# Mutations at the interface between a nanobody and ribonuclease VapC

Target, an archaeal ribonuclease VapC: MTVIDTNVLVYAVLRDSEFNEGARRLLASLERWVVPSIVLYELYWFFREEGYGGEEINAVISSILRSPRTKVVGDGGKYTKRALELTKNPKRFNDMVILATAQDFGRLATYDKKLRRDAERLGIDLLP

Starting nanobody (VHH): QVQLQESGGGLVQAGGSLRLSCAASGSDFGVPIMGWYRQAPGKLRELVAAIASDGTKNYADSVKGRFTISRDNAKNTVYLQMNSLKAEDTAVYYCNALDNDWELALLYWGQGTQVTVSS

Co-folded model of the target and the binder:
């Protein structure tokens, strides 16, 4: 199963993004989307900081939650504890929570070059 | 695939009115949410007004009482009536739409139309 990073969902939702078609094809190729709760929170705040209205943000998040492919994964403290051990730069803590979650699922979808490098070092398979 | 075409922008004196239109094409069943955003030079894009297909409306506080959003679902067209215009309303106005015809929501933007309010 594949853990989905925030930027994949951002690109898949924004039609005018240069990565839109690629992100949508990637997501369509997967039977399941493992979505950490922190990714949903980041997605909400990303659109809020980009100036989107609450109804559009709610519709975006709801479309992800309604998808039959979506498996939302809570933390329960496990991934936070692992992320604290992985974090060298505190600014990257959220990325380490996502990485820690991907260690349990074996694959990570992300366009973030730093996070991809971290995943490779931990033997996590990458998409694209 | 949805395409958005804005019209109705231009130059207007402070206190004046303009009506913007945005037509959506390429959606088989209508567009659940349409709206207007604006961006002034050097500023972030901000919501002006949004309207759902059921008629539910939402406005930015800065435009309440002056702007009215409406839509014609048969034409997939959204309108923004802008009254009592002020210099601070000067911006590029962008139509946007949210479409649910794929498994995830997809957000579309128009090319924008300039509104300039002179004093």
């Amino acid at each position: 199963m594949t853990v989905i990073d925030t930027n994949v969902l951002v690109y898949a939702v924004l039609r005018d993004s240069e990565f839109n078609e690629g992100a949508r094809r990637l997501l369509a190729s997967l039977e399941r989307w493992v979505v950490p709760s922190i990714v949903l929170y980041e997605l909400y705040w990303f659109f809020r900081e980009e100036g989107y209205g609450g109804e559009e943000i709610n519709a975006v998040i709801s479309s992800i939650l309604r998808s039959p492919r979506t498996k939302v994964v809570g933390d329960g403290g496990k991934y936070t504890k692992r992320a604290l051990e992985l974090t060298k730069n505190p600014k990257r803590f959220n990325d380490m929570v996502i990485l820690a979650t991907a260690q349990d699922f074996g694959r990570l979808a992300t366009y973030d070059k730093k996070l991809r490098r971290d995943a490779e070092r931990l033997g996590i398979d990458l998409l694209p | 695939q949805v395409q958005l075409q804005e019209s109705g922008g231009g130059l207007v004196q402070a206190g004046g009115s303009l009506r913007l239109s945005c037509a959506a094409s390429g959606s088989d069943f209508g567009v659940p949410i349409m709206g207007w955003y604006r961006q002034a030079p050097g500023k972030l894009r901000e919501l002006v007004a949004a309207i759902a297909s059921d008629g539910t409306k939402n406005y930015a506080d800065s435009v309440k009482g002056r702007f009215t959003i409406s839509r014609d679902n048969a034409k997939n067209t959204v309108y923004l009536q802008m009254n009592s215009l002020k210099a601070e309303d000067t911006a590029v106005y962008y139509c946007n739409a949210l479409d649910n015809d794929w498994e995830l929501a997809l957000l579309y933007w128009g090319q924008g139309t300039q509104v300039t309010v002179s004093s």

Residues are numbered sequentially along each chain, without an antibody numbering scheme. All structures and changes in binding described here are computational predictions, unconfirmed by measurement.

## The site

The target presents a largely helical surface with some adjoining loops. Nonpolar and aromatic residues, including V13, L14, W33, Y52, V60 and I64, lie among the basic R15, R24 and R69 and the acidic E55 and E56. The starting binder engages this surface mainly through CDR3, with further contacts from I33 in CDR1 and the framework residues Q1, Y37 and W109. Each variant is made from the best design so far and compared with it, and all mutations are in the binder.

## CDR2 and its neighbors in the interface

A52L, in CDR2, is predicted to boost binding greatly. The alanine has no steady contact with the target, whereas the longer leucine rests against target E55. Binder N58 also comes to pack on E55, and binder L107 on E56, although binder Y37 loses its packing on E56. Leucine probably fills empty space beside the glutamate, whose methylene groups offer a nonpolar surface despite the charged tip. A52L is carried forward.

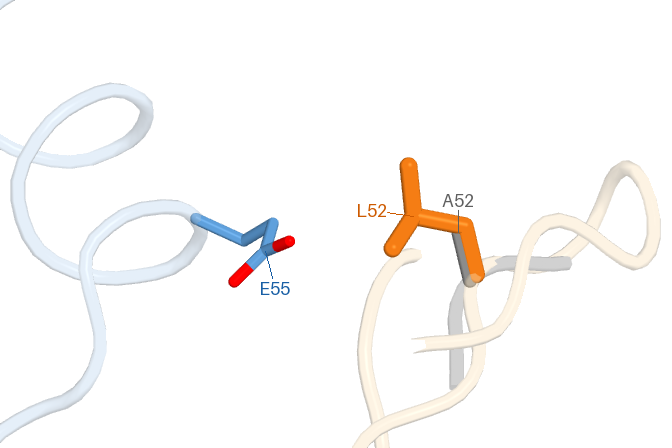
A52L beside target E55, with the old side chain in gray, the new one in orange and the target in blue. Each close-up shows one of several predicted models, with close polar atoms joined by dashes; only those that persist from model to model count as bonds in the text.

I33T+N58Y+L107P, spanning all three CDRs, ranks far lower, and the complex can no longer be modelled reliably. Before mutation, binder I33 packs on target E55 and E56, and binder N58 hydrogen-bonds to E55. Binder L107 pairs its backbone with target V13 and R15 while its side chain lies among V13, L14, F47, Y52, E56 and V60. Proline has no amide hydrogen and could disrupt that pairing, but the three effects cannot be separated.

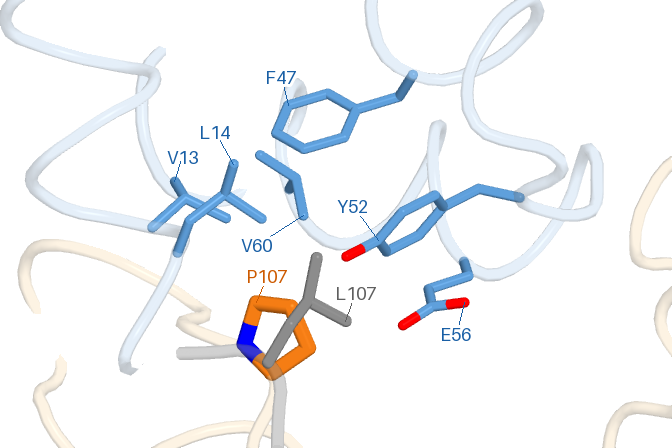
L107P with target V13, L14, F47, Y52, E56 and V60.

## Along CDR3

With L107Q alone, computed binding goes down sharply, and no dependable binding geometry emerges. Glutamine can still form backbone hydrogen bonds, so the likely problem is its side chain, which would bring a polar amide into the mostly hydrophobic pocket that leucine occupies.

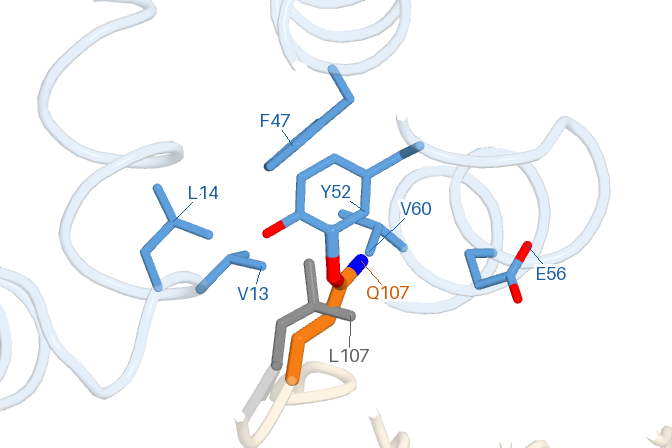
L107Q among target V13, L14, F47, Y52, E56 and V60.

W102R leaves predicted binding about the same. The tryptophan lies against target R24, A28 and W33, and the arginine gives up this packing and places a positive charge near R24. Elsewhere, binder L104 shifts from target W33 to A12 and V13, binder W109 gains a backbone hydrogen bond to target D16, and binder I33 leaves E55 and E56. These gains and losses may roughly cancel. The design keeps W102.

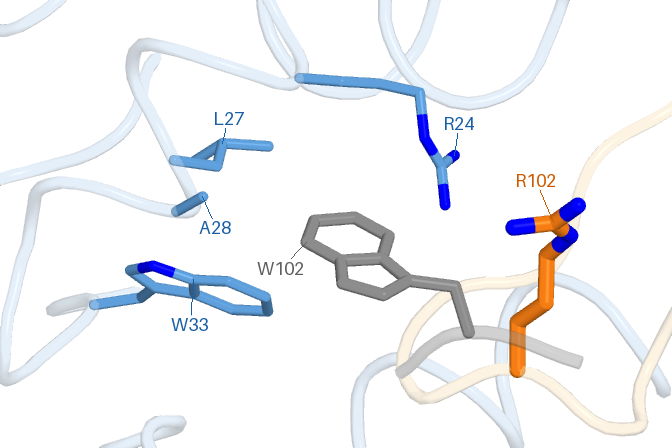
W102R near target R24, L27, A28 and W33.

L107T is predicted to bind far worse, with the binder's placement left uncertain. Threonine is shorter than leucine and carries a hydroxyl, so it would probably underfill the pocket around target V13, L14 and V60 while adding polarity. Together with L107Q, this suggests that the position needs nonpolar bulk.

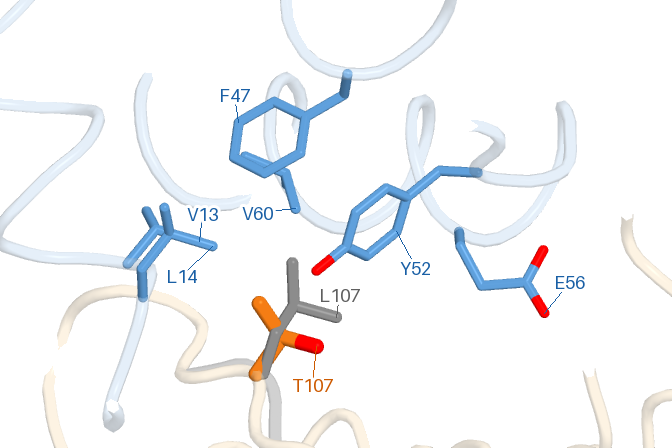
L107T among target V13, L14, F47, Y52, E56 and V60.

N96W+A97I+L106V is expected to reduce affinity substantially. Binder N96 only grazes target Y52 and E56, and its tryptophan replacement packs on E56. Isoleucine at 97 loses the alanine's marginal contact with E56, while valine at 106 keeps the leucine's contact with target R15 but not with V13. Binder N58, L98 and A105 also lose packing. Larger residues at the base of CDR3 may displace the loop, though no single mutation can be blamed.

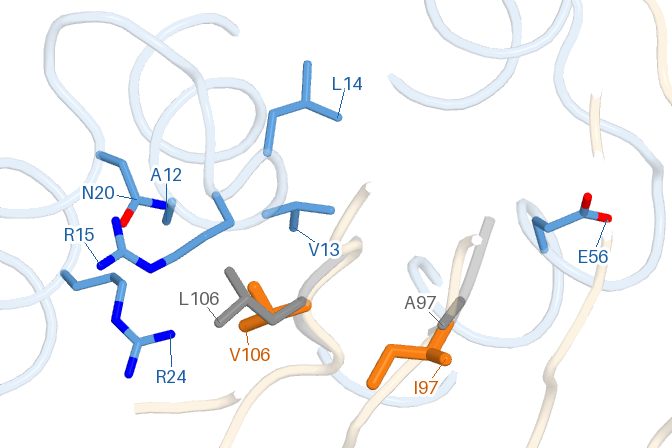
L106V and A97I with target residues including V13, R15, R24 and E56.

N96Q+A97K+L106F ranks much lower, and the prediction does not settle on a credible complex. All three side chains grow, two near target E56 and one where leucine meets target V13 and R15. Lysine might seem a good partner for E56, but any such benefit is not apparent in this combination. Crowding is a plausible cause, without a structure to confirm it.

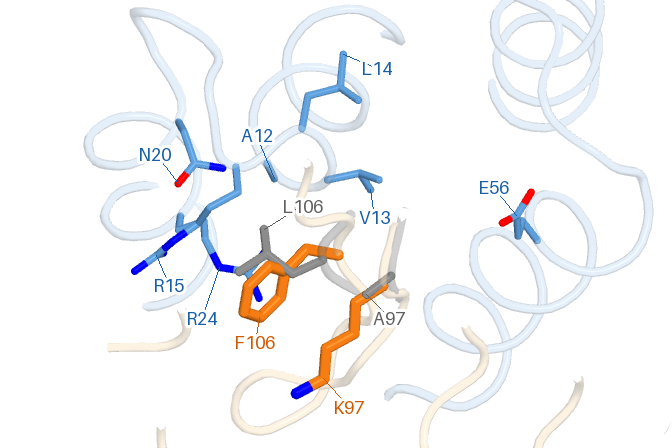
L106F and A97K with target residues including V13, R15, R24 and E56.

## The contact with target E55

L52Y, in CDR2, is predicted to diminish binding markedly. Like leucine, the tyrosine packs on target E55, but binder N58 loses both its hydrogen bond and its packing there. Binder L104 also leaves target W33, while binder Y37 regains packing on E56. Alanine appears too small for this position and the rigid aromatic ring too bulky, so leucine stays.

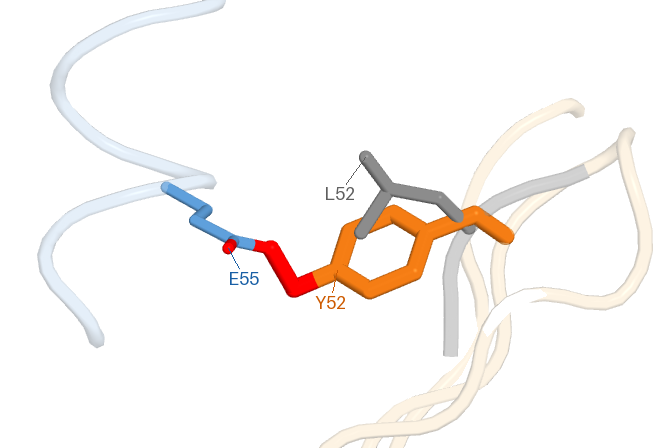
L52Y next to target E55.

## CDR3 against target W33 and the arginines

For N96Y+W102K+L104S, computed binding goes down steeply, and no trustworthy arrangement of the two proteins is found. The variant enlarges a residue near target E56 and removes two hydrophobic side chains: binder W102, on target R24, A28 and W33, and binder L104, on W33 and I64. Because position 102 tolerates arginine, the other two mutations are the likelier causes, although neither is isolated.

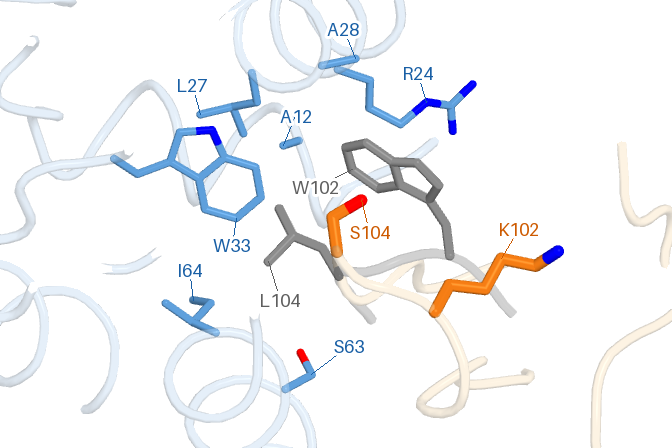
L104S and W102K with target residues including R24, A28, W33 and I64.

L106D is predicted to bind much worse. The aspartate retains the leucine's contact with target R15, loses the one with V13 and forms a salt bridge with target R24, while binder N58 stops packing on E55. These contacts do not readily explain so large a drop. One possibility is that removing water from the carboxylate costs more than the salt bridge returns.

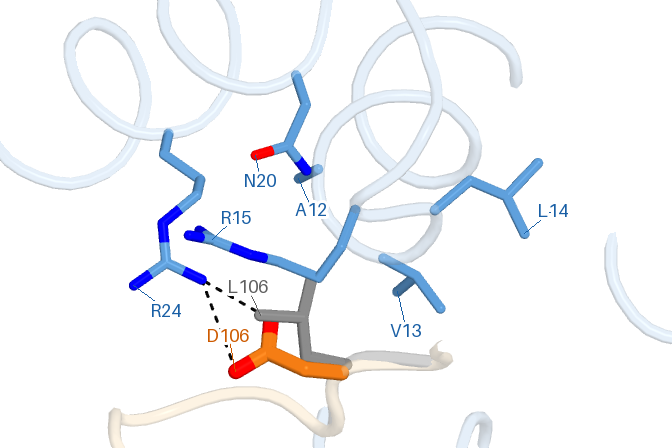
L106D with target residues including V13, R15 and R24.

E103Y ranks lower. The glutamate hydrogen-bonds to target S67 and forms a salt bridge with R69, and the tyrosine trades both for packing on target W33. Binder L104 loses its own contact with W33, and the backbones of L104 and A105 gain hydrogen bonds to target R24. These new contacts apparently do not replace an acid paired with R69.

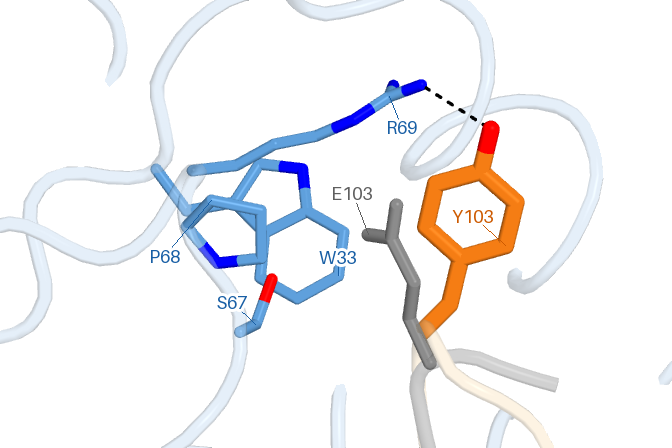
E103Y near target W33, S67, P68 and R69.

E103D is expected to reduce affinity. Aspartate preserves the hydrogen bond to target S67 and the salt bridge with R69, but it packs on S67 instead of R69, and binder N58 loses its packing on E55. With one methylene fewer, it may reach the arginine less comfortably. Glutamate remains in the best design so far.

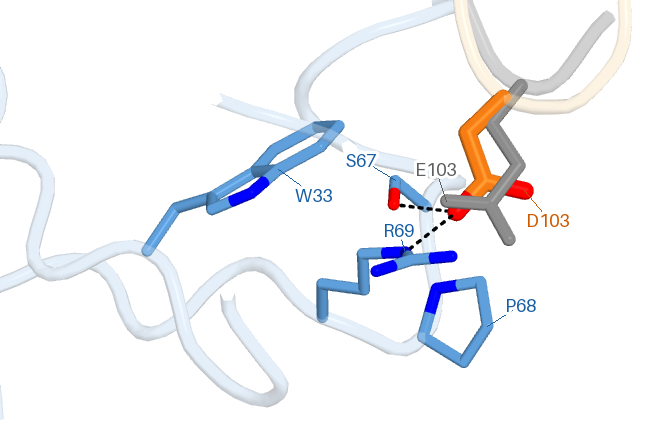
E103D near target W33, S67, P68 and R69.

With L104Q, computed binding goes down by a wide margin. Leucine sits against target W33 and I64, whereas glutamine loses both contacts, hydrogen-bonds to target R24 and adds a backbone hydrogen bond to S63. Binder I33 and E103 also lose packing, although Y37 gains some. The leucine thus appears to be a hydrophobic anchor for which polar contacts are a poor substitute.

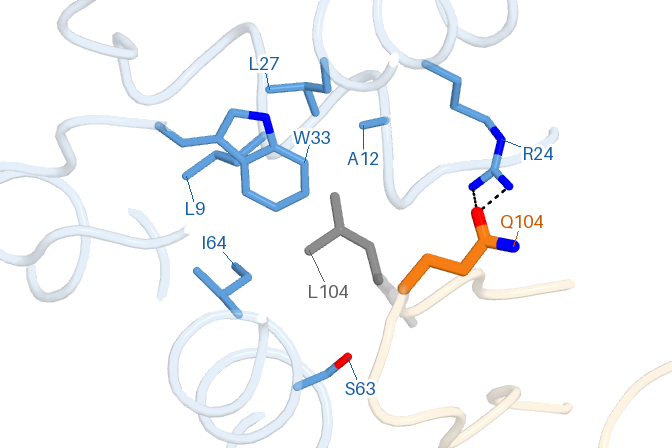
L104Q with target residues including R24, W33, S63 and I64.

L106S is predicted to bind better. Serine stays against target R15 but gives up the leucine's packing on V13, and binder D101 gains a salt bridge with R15. A small, neutral side chain may let the loop settle among the target's arginines, without the bulk of leucine or the charge of aspartate. The best design so far now carries A52L+L106S.

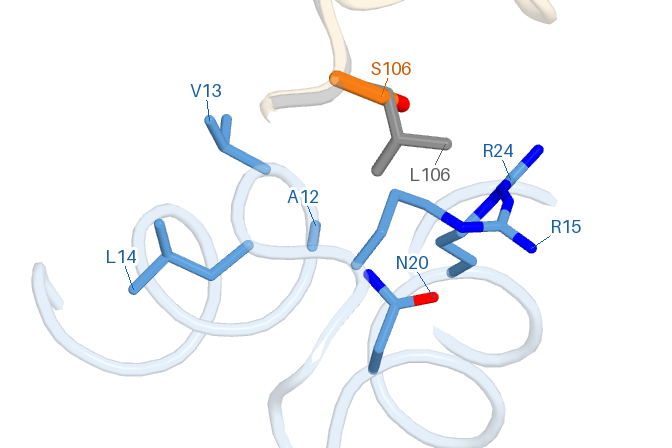
L106S with target residues including V13, R15 and R24.

## CDR1 and CDR3

V31P+E103D+L107I is expected to enhance affinity. Position 31, in CDR1, has no steady target contact as either valine or proline. D103 keeps the salt bridge with target R69 but loses the glutamate's contacts with W33 and S67. I107 preserves the backbone pairing and the pocket contacts, apart from target F47. Binder N96 and S106 gain hydrogen bonds to target E56 and R24, respectively, and Q1 packs on R15, while I33 and A105 lose some packing.

E103D alone is unfavorable in the earlier background, so the gain may come from proline stiffening CDR1, from the fit of isoleucine, or from the combination. All three mutations are carried forward.

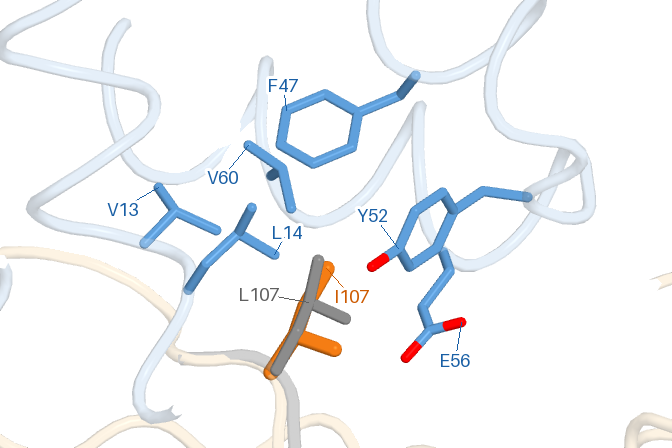
L107I among target V13, L14, F47, Y52, E56 and V60.

M34S, in CDR1, ranks far lower. Neither side chain makes steady contact with the target, yet binder L104 moves from target W33 to A12 and V13, binder I107 loses target L14, and Q1 loses its packing on R15. This methionine typically points into the nanobody core, so serine may leave a cavity that weakens support for the loops.

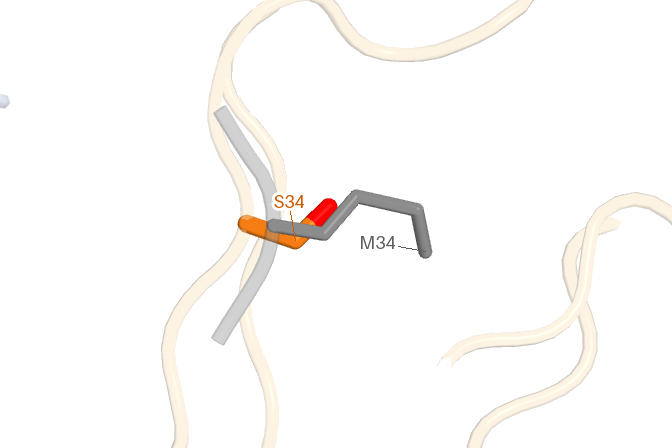
M34S, with no target residue close enough to be drawn.

F29R+P32N+W102R has essentially no effect on computed binding. The two CDR1 positions have no lasting contact with the target before or after mutation. Arginine at 102 loses the tryptophan's packing on target L27, A28 and W33 and forms no steady contact in its place. As with W102R alone, that packing seems dispensable. The variant is not adopted.

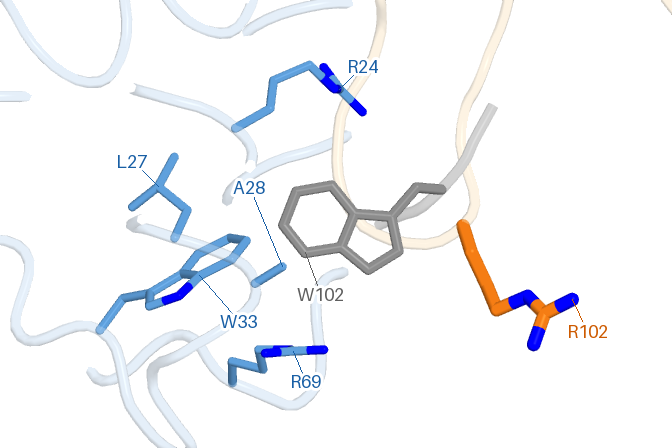
W102R near target R24, L27, A28, W33 and R69.

L98R, in CDR3, is predicted to diminish binding severely and yields no reliable model of the complex. The leucine packs on target E56 and A59. Although arginine complements the nearby acids in charge, its long, strongly hydrated side chain may not fit this close contact with the helix. The design keeps L98.

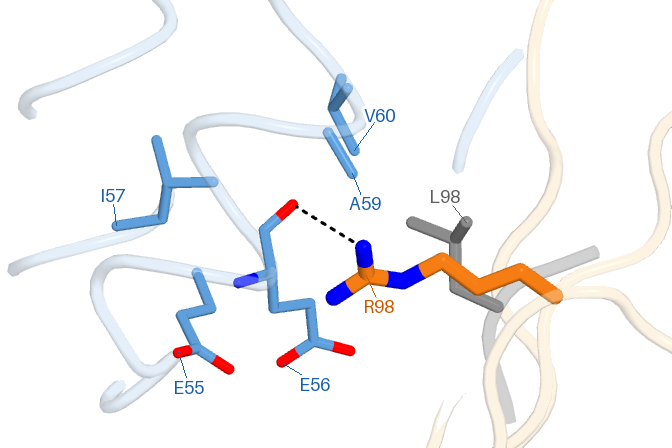
L98R beside target E55, E56, I57, A59 and V60.

## The resulting interface

The best design overall carries V31P+A52L+E103D+L106S+L107I. It is predicted to bind far better than the starting nanobody, and its interface is modelled with confidence.

Final sequence: QVQLQESGGGLVQAGGSLRLSCAASGSDFGPPIMGWYRQAPGKLRELVAAILSDGTKNYADSVKGRFTISRDNAKNTVYLQMNSLKAEDTAVYYCNALDNDWDLASIYWGQGTQVTVSS

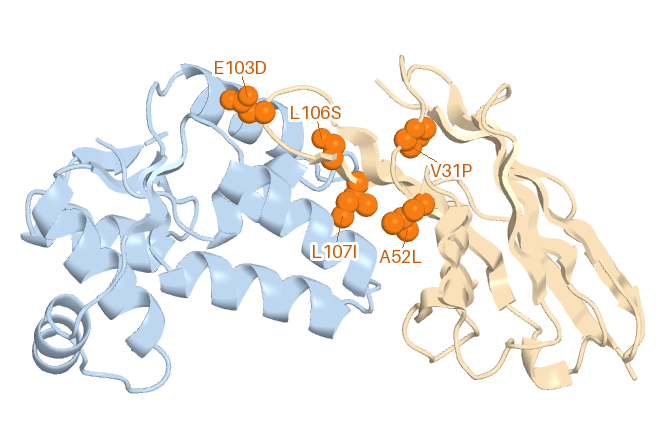
The final complex, with the target in pale blue, the binder in pale orange and the side chains that differ from the start as orange spheres.

The predictions favor a binder built around aliphatic anchors in CDR3. Position 107 calls for leucine or isoleucine in the pocket lined by target V13, L14, Y52 and V60, with its backbone paired to V13 and R15. Leucine is also favored at 104, against target W33 and I64, and at 98, against E56 and A59. In CDR2, leucine at binder position 52 suits target E55 better than alanine or tyrosine does.

Around these anchors, the predictions favor a small, neutral serine at 106, near target R15 and R24, and an acid at 103 facing target R69. Glutamate ranks higher there in the direct comparison, although the final combination accommodates aspartate. Binder Y37, N96 and W109 supply hydrogen bonds around target Y52 and E56, while position 102 accepts either tryptophan or arginine.

The changes to avoid are polar side chains at the anchors, serine in place of binder M34 and, less certainly, added bulk at 96 and 97. Opposite charge alone is a poor guide on this surface, since both aspartate at 106 and arginine at 98 are predicted to reduce binding sharply.